# Editing a nanobody against ribosomal protein uL23

The target was the bacterial large ribosomal subunit protein uL23.

Target sequence: MKDPRDIIIAPHISERSMMDMEEKGWYTFKVALKSNKTEIKSAIEEIFDVAVEKVTTNRMPGKKRRMGHTQGRTPKWKKARVKLAEGDRIEIFEGV

Starting nanobody, numbered sequentially along the chain: QVQLVESGGGLVQAGGSLRLSCAASGFTFSSYPMHWYRQAPGKEREWVAAIRSSGDITHYADSVKGRFTISRDNAKNTVYLQMNSLKPEDTAVYYCNVALITSSYRMVDYWGQGTQVTVSS

This is the structural model for those sequences.
């Protein structure tokens, strides 16, 4: 098995992804560009101890940025959306 | 505070065995999968093993499969790594790890200080 942290890089936060999480139980992640849906499913299940029903992915082109007199792009990345099995959720840790 | 403390490392001859422990506090240990990683000098940190919260499902890197066994005791908030048939290539600092998603929706890894394992040829 590959290291799940090589596949799942970070949760992806946007107004849309927070709404999807609250309303529909879909979670959004930044994942490795070379990852496939099977690898993403396995990695999420191992990191968070959940069952994943569905995975969708999109390649994102990176954003244009201005840096002084030059223009560049942030790196390309892959966005994954995962639907958890009914009754499963990824817990938010508050720290105490 | 989340705290992870590894112990049980040492110097051992090739073919020998060691058992590592990681004491956890500051989070609900029994609700989270736990992982072992290792890092040899000059190399990137390498994933070694994972165990789900119940302890019933385990996974291993190919390099250690059949030689290492991860286990946990949820009553003691402790995860273990039994290392058998040790090779010089297993020489590294070993870390336990948990990944949590915070209320700001960041995935945060917590690591212990690590415990040194040295396998002599």
């Amino acid at each position: 098995m590959k290291d799940p942290r090589d596949i799942i890089i970070a949760p992806h936060i946007s107004e849309r992804s927070m709404m999807d999480m609250e309303e529909k139980g879909w979670y959004t992640f930044k994942v490795a560009l070379k990852s496939n849906k099977t690898e993403i499913k396995s990695a999420i299940e191992e990191i968070f101890d959940v069952a994943v029903e569905k995975v969708t992915t999109n390649r994102m082109p990176g954003k244009k940025r201005r840096m002084g007199h030059t223009q560049g792009r942030t790196p390309k990345w892959k966005k994954a959306r995962v639907k958890l099995a009914e009754g499963d959720r990824i817990e938010i840790f508050e720290g105490v | 505070q989340v705290q992870l403390v590894e112990s049980g490392g040492g110097l051992v001859q090739a073919g020998g065995s060691l058992r590592l422990s990681c004491a956890a506090s500051g989070f609900t240990f029994s609700s989270y999968p736990m992982h072992w990683y290792r890092q040899a000098p000059g190399k990137e940190r390498e994933w070694v093993a994972a165990i789900r919260s119940s302890g019933d499902i385990t996974h291993y890197a190919d390099s250690v499969k059949g030689r290492f066994t991860i286990s946990r005791d949820n009553a003691k908030n402790t995860v273990y790594l039994q290392m058998n048939s040790l090779k010089p290539e297993d020489t590294a600092v070993y870390y336990c790890n948990v990944a949590l998603i915070t209320s700001s929706y960041r995935m945060v890894d917590y690591w212990g200080q690590g415990t040194q394992v040295t396998v002599s040829s």

All structures and changes in binding described here were predicted by computer, and none was measured in an experiment.

## 1. Proline 33 to methionine, alanine 50 to asparagine

The first variant changed the nanobody's proline 33 to methionine and alanine 50 to asparagine, and it scored below the incumbent, the starting design. Pro33, in CDR1, had rested against the target's Phe48 and Asp49, while Ala50, in CDR2, only grazed target Glu46. The edited nanobody could not be placed reliably. Larger side chains may have crowded this patch, though neither edit can be blamed individually.

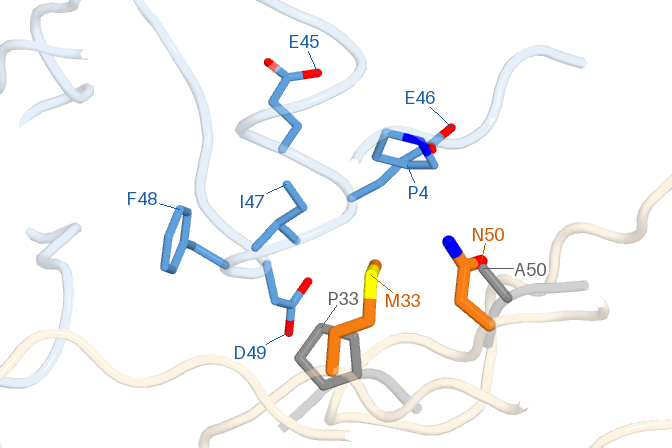
Proline 33 to methionine and alanine 50 to asparagine, with old side chains in gray, new ones in orange, and target residues including Glu46, Phe48 and Asp49 in blue. Only one of the repeated predictions is pictured each time, with dashes for its possible hydrogen bonds; only those that persist from model to model count as bonds in the text.

## 2. Methionine 107 to aspartate

Changing methionine 107 to aspartate scored below the incumbent. In CDR3, Met107 had lain against the target's Arg5, Pro11 and Phe48, and the variant gave no dependable binding geometry. Aspartate might seem a natural partner for arginine, but a short, charged side chain was probably a poor match for the nonpolar rings beside it.

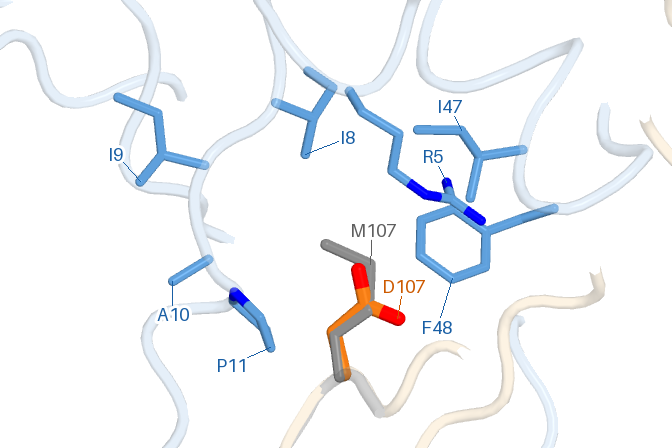
Methionine 107 to aspartate, beside target Arg5, Pro11 and Phe48.

## 3. Isoleucine 57 to valine

With isoleucine 57 changed to valine, the nanobody scored level with the incumbent, and the edit was not kept. Neither side chain made consistent contact with the target, so trimming this CDR2 residue apparently cost nothing.

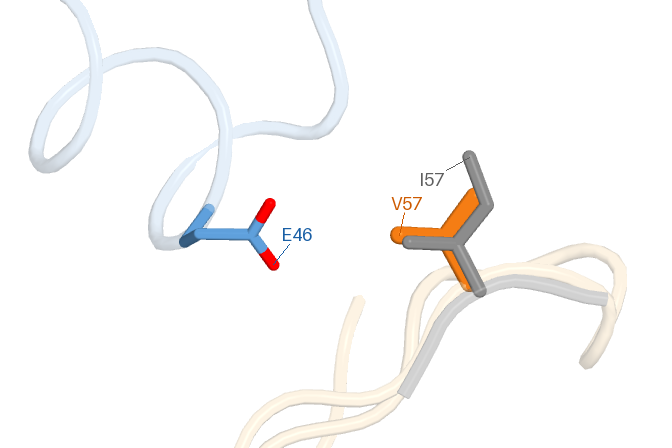
Isoleucine 57 to valine, shown with target Glu46.

## 4. Serine 103 to threonine

The edit of serine 103 to threonine scored about the same as the incumbent, which stayed in place. Both residues formed a backbone-to-backbone hydrogen bond with target Phe93. Threonine, with its extra methyl group, also leaned on target Ile92 and Glu94, but that brought no clear predicted benefit.

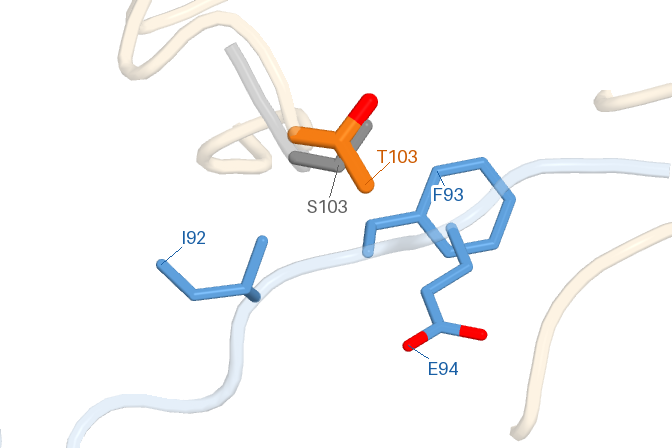
Serine 103 to threonine, alongside target Ile92, Phe93 and Glu94.

## 5. Proline 33 to glutamate, tyrosine 105 to histidine

This variant paired proline 33 to glutamate with tyrosine 105 to histidine and scored below the incumbent. Pro33 had touched target Phe48 and Asp49, and Tyr105 had covered a hydrophobic patch of target Ile13, Met18, Met21 and Ile92. The new complex was too uncertain to read. Glutamate could have been repelled by Asp49, the smaller, polar histidine could have suited the patch less well, or both.

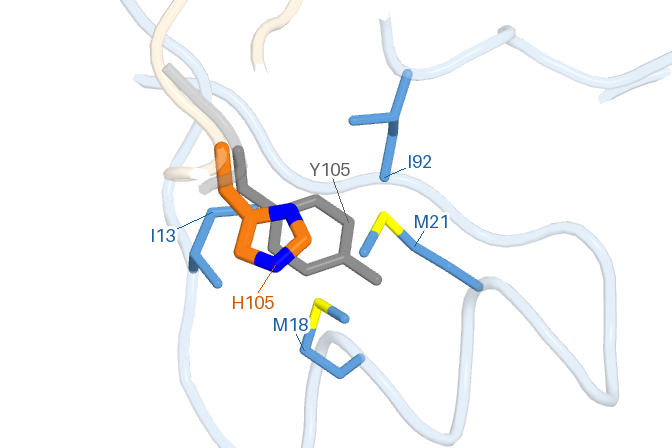
Tyrosine 105 to histidine, among target Ile13, Met18, Met21 and Ile92.

## 6. Leucine 100 to glutamate, tyrosine 105 to phenylalanine

Together, leucine 100 to glutamate and tyrosine 105 to phenylalanine scored below the incumbent. Leu100 had sat against target Phe93 and Tyr105 on the hydrophobic patch, but no trustworthy arrangement emerged for their replacements. Putting a charge against Phe93 looks more disruptive than removing tyrosine's hydroxyl, although the edits were not tested separately.

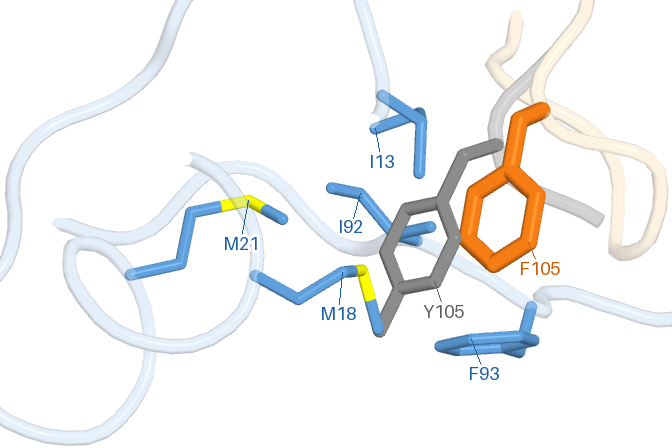
Tyrosine 105 to phenylalanine, with target Ile13, Met18, Met21, Ile92 and Phe93.

## 7. Isoleucine 101 to valine

Shortening isoleucine 101 to valine scored on a par with the incumbent and was not carried forward. Ile101 had nestled among the target's Pro11, Phe48, Ile90 and Ile92, with a main-chain hydrogen bond to target Phe93. Valine preserves the branched, hydrophobic character, but the variant's placement was uncertain, so contacts could not explain the tie.

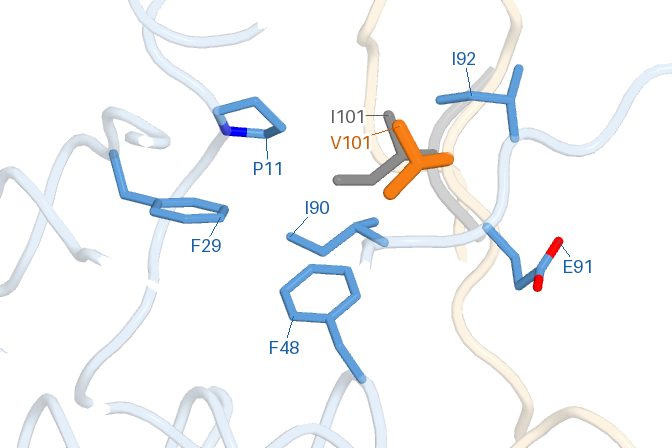
Isoleucine 101 to valine, among target Pro11, Phe29, Phe48, Ile90 and Ile92.

## 8. Arginine 52 to alanine

When arginine 52 was changed to alanine, the score fell below the incumbent's. This CDR2 arginine had formed a salt bridge with target Glu46 and lain along target Glu45 and Asp49. Without it, the prediction settled on no convincing complex. Alanine offers neither reach nor positive charge, which this acidic stretch probably rewards.

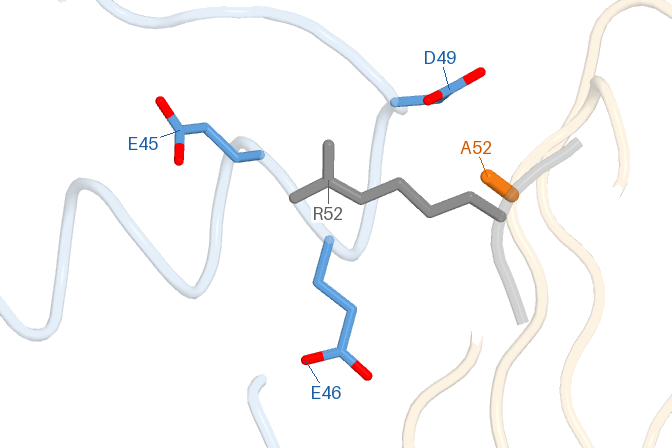
Arginine 52 to alanine, beside target Glu45, Glu46 and Asp49.

## 9. Threonine 102 to serine

A variant changing threonine 102 to serine roughly tied with the incumbent and was set aside. Old and new residues alike only brushed target Ile92 and Phe93, suggesting that the lost methyl group had contributed little.

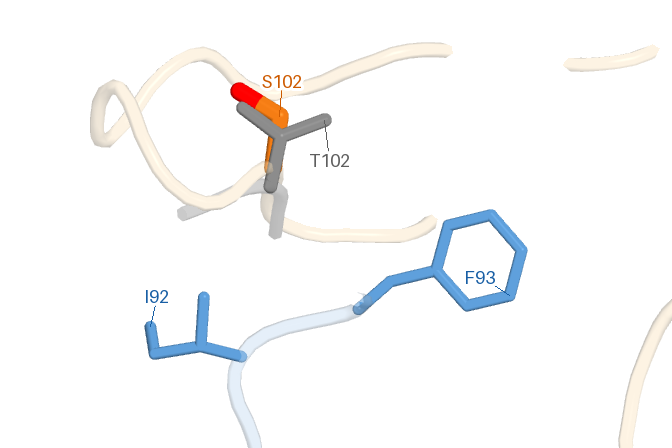
Threonine 102 to serine, near target Ile92 and Phe93.

## 10. Threonine 102 to aspartate

Changing threonine 102 to aspartate also scored level, leaving the incumbent unchanged. Asp102 stayed at the fringe of target Ile92 and Phe93, as threonine had. The same amino acid had scored poorly at nanobody position 107, so the cost of a charge seemed to depend on how closely its position met the target.

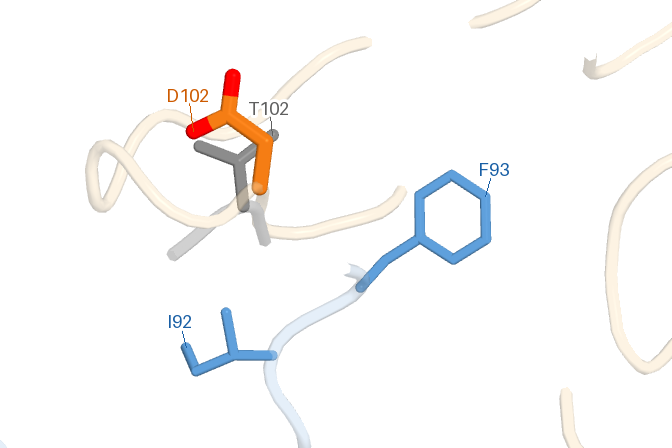
Threonine 102 to aspartate, near target Ile92 and Phe93.

## 11. Leucine 100 to tyrosine

The edit of leucine 100 to tyrosine scored about even with the incumbent and was not retained. Tyrosine took over leucine's contact with target Phe93. Elsewhere, nanobody Arg52 gained a salt bridge to target Glu45, and nanobody Ile101 reached target Phe29. These additions did not translate into better predicted binding.

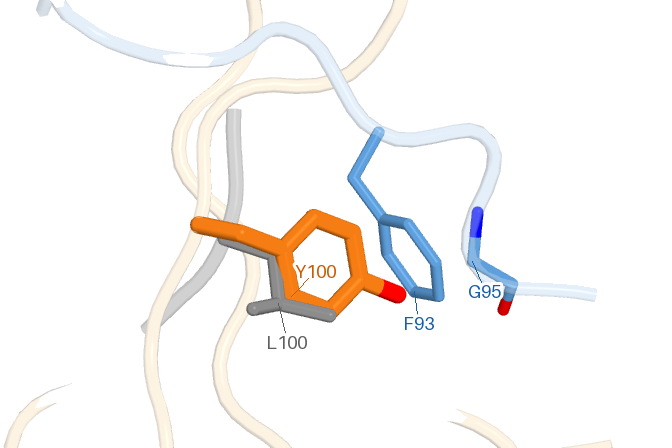
Leucine 100 to tyrosine, with target Phe93 and Gly95.

## 12. Proline 33 to alanine, serine 103 to valine

Combining proline 33 to alanine with serine 103 to valine scored much like the incumbent, which again remained. Ala33 gave up proline's close fit against target Phe48 and Asp49, only skimming Glu46, Ile47 and Asp49. Val103 kept the backbone bond to target Phe93 and added contact with Ile92 and Glu94 on either side. Nanobody Arg52 gained a salt bridge to target Glu45 but no longer rested on Asp49. Gains and losses may have cancelled, or both may have been small.

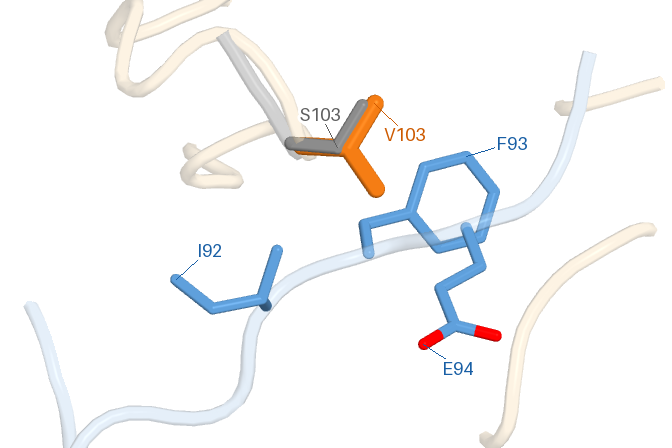
Serine 103 to valine, alongside target Ile92, Phe93 and Glu94.

## 13. Tyrosine 32 to arginine

Changing tyrosine 32 to arginine scored above the incumbent, and this variant took its place. Like tyrosine, Arg32 made only glancing contact with target Glu91 and Phe93. The differences appeared elsewhere: nanobody Pro33 now also pressed against target Glu46 and Ile47, and nanobody Arg52 formed a salt bridge with target Glu45. The loop may have settled differently, or added positive charge may have suited the acidic surroundings. Arg32's own contacts did not explain the gain.

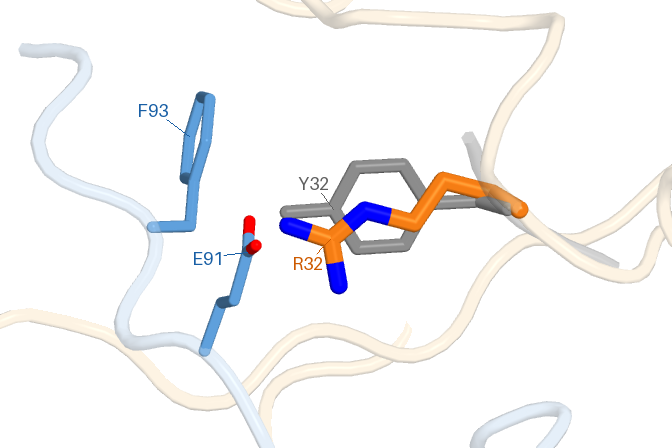
Tyrosine 32 to arginine, near target Glu91 and Phe93.

## 14. Tyrosine 105 to methionine

With Arg32 in place, changing tyrosine 105 to methionine scored level with the incumbent, so tyrosine stayed. In this background Tyr105 had touched target Met18 and Ile92, whereas Met105 touched target Ile13 and Ile92. A flexible nonpolar chain apparently served this patch about as well as an aromatic ring.

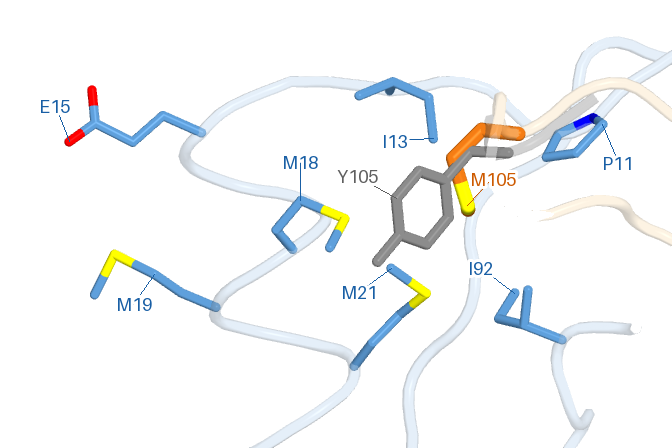
Tyrosine 105 to methionine, with target residues including Ile13, Met18, Met21 and Ile92.

## 15. Leucine 100 to methionine, serine 103 to valine

This variant paired leucine 100 to methionine with serine 103 to valine and scored above the incumbent, so both edits joined Arg32. Met100 maintained the contact with target Phe93, which nanobody Tyr110 now met as well. Val103 preserved serine's backbone bond to Phe93 while settling against target Ile92 and Glu94. Fuller nonpolar coverage of this segment plausibly helped, but neither edit was tried alone, so the credit belongs to the pair.

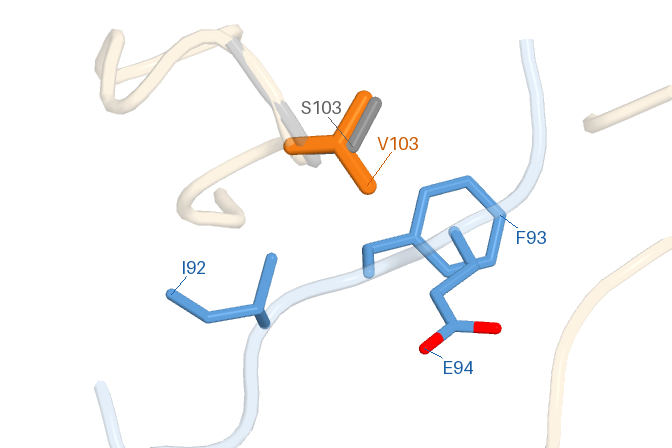
Serine 103 to valine, beside target Ile92, Phe93 and Glu94.

## 16. Proline 33 to alanine

As a single edit, proline 33 to alanine scored above the incumbent and was kept. Pro33 had been pressed against the target from Glu46 through Asp49, whereas Ala33 only lightly touched Glu46, Ile47 and Asp49. Nanobody Arg52 lost its salt bridge to target Glu45 and gained a hydrogen bond to the backbone of target Val50. A smaller residue may have let the neighbouring loop fit better. Any such benefit probably depended on context, since variant 12 carried the same alanine without Arg32 or Met100 and merely tied.

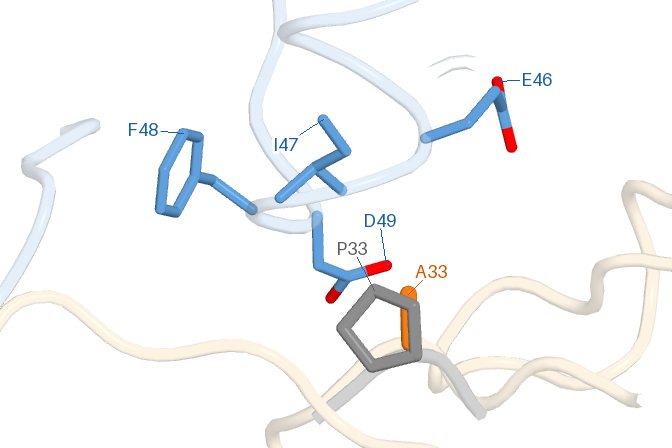
Proline 33 to alanine, beside target Glu46, Ile47, Phe48 and Asp49.

## What uL23 wants from a binder

The best design carried tyrosine 32 to arginine, proline 33 to alanine, leucine 100 to methionine and serine 103 to valine. It scored far above the starting nanobody, and its interface was predicted with confidence.

Final sequence: QVQLVESGGGLVQAGGSLRLSCAASGFTFSSRAMHWYRQAPGKEREWVAAIRSSGDITHYADSVKGRFTISRDNAKNTVYLQMNSLKPEDTAVYYCNVAMITVSYRMVDYWGQGTQVTVSS

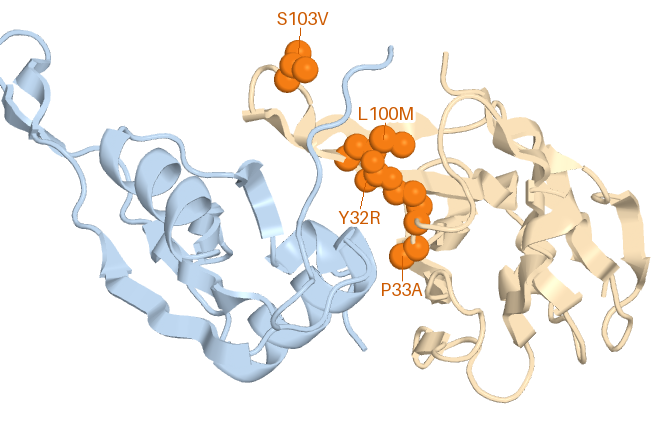
The whole final complex, with the target in pale blue, the nanobody in pale orange and the side chains that differ from the start as orange spheres.

The predictions favor a largely hydrophobic CDR3. Nanobody positions 101 and 103 bonded to the backbone of target Phe93, with branched nonpolar side chains covering the nearby surface. Nanobody Val2, Phe27, Met100 and Tyr110 gathered around Phe93 itself. Position 105 suited tyrosine or methionine on the patch near target Ile92, and position 107 suited methionine against target Arg5 and Phe48.

At the target's acidic stretch from Glu45 to Asp49, the predictions favor arginine at nanobody position 52 and a small residue at 33, with arginine at 32 helping for less obvious reasons. Nanobody His35, Ser53 and His59 supplied hydrogen bonds there, while Tyr37, Trp47 and Asp109 engaged the target's N-terminal residues, though none of these was edited.

The predictions argue against removing the nanobody's Arg52 or placing aspartate at 107. More tentatively, because the evidence came from paired edits, they disfavor bulky or acidic residues at 33 and a negative charge at 100. Positions 57 and 102, which had little contact with the target, tolerated the edits tried but gained nothing from them.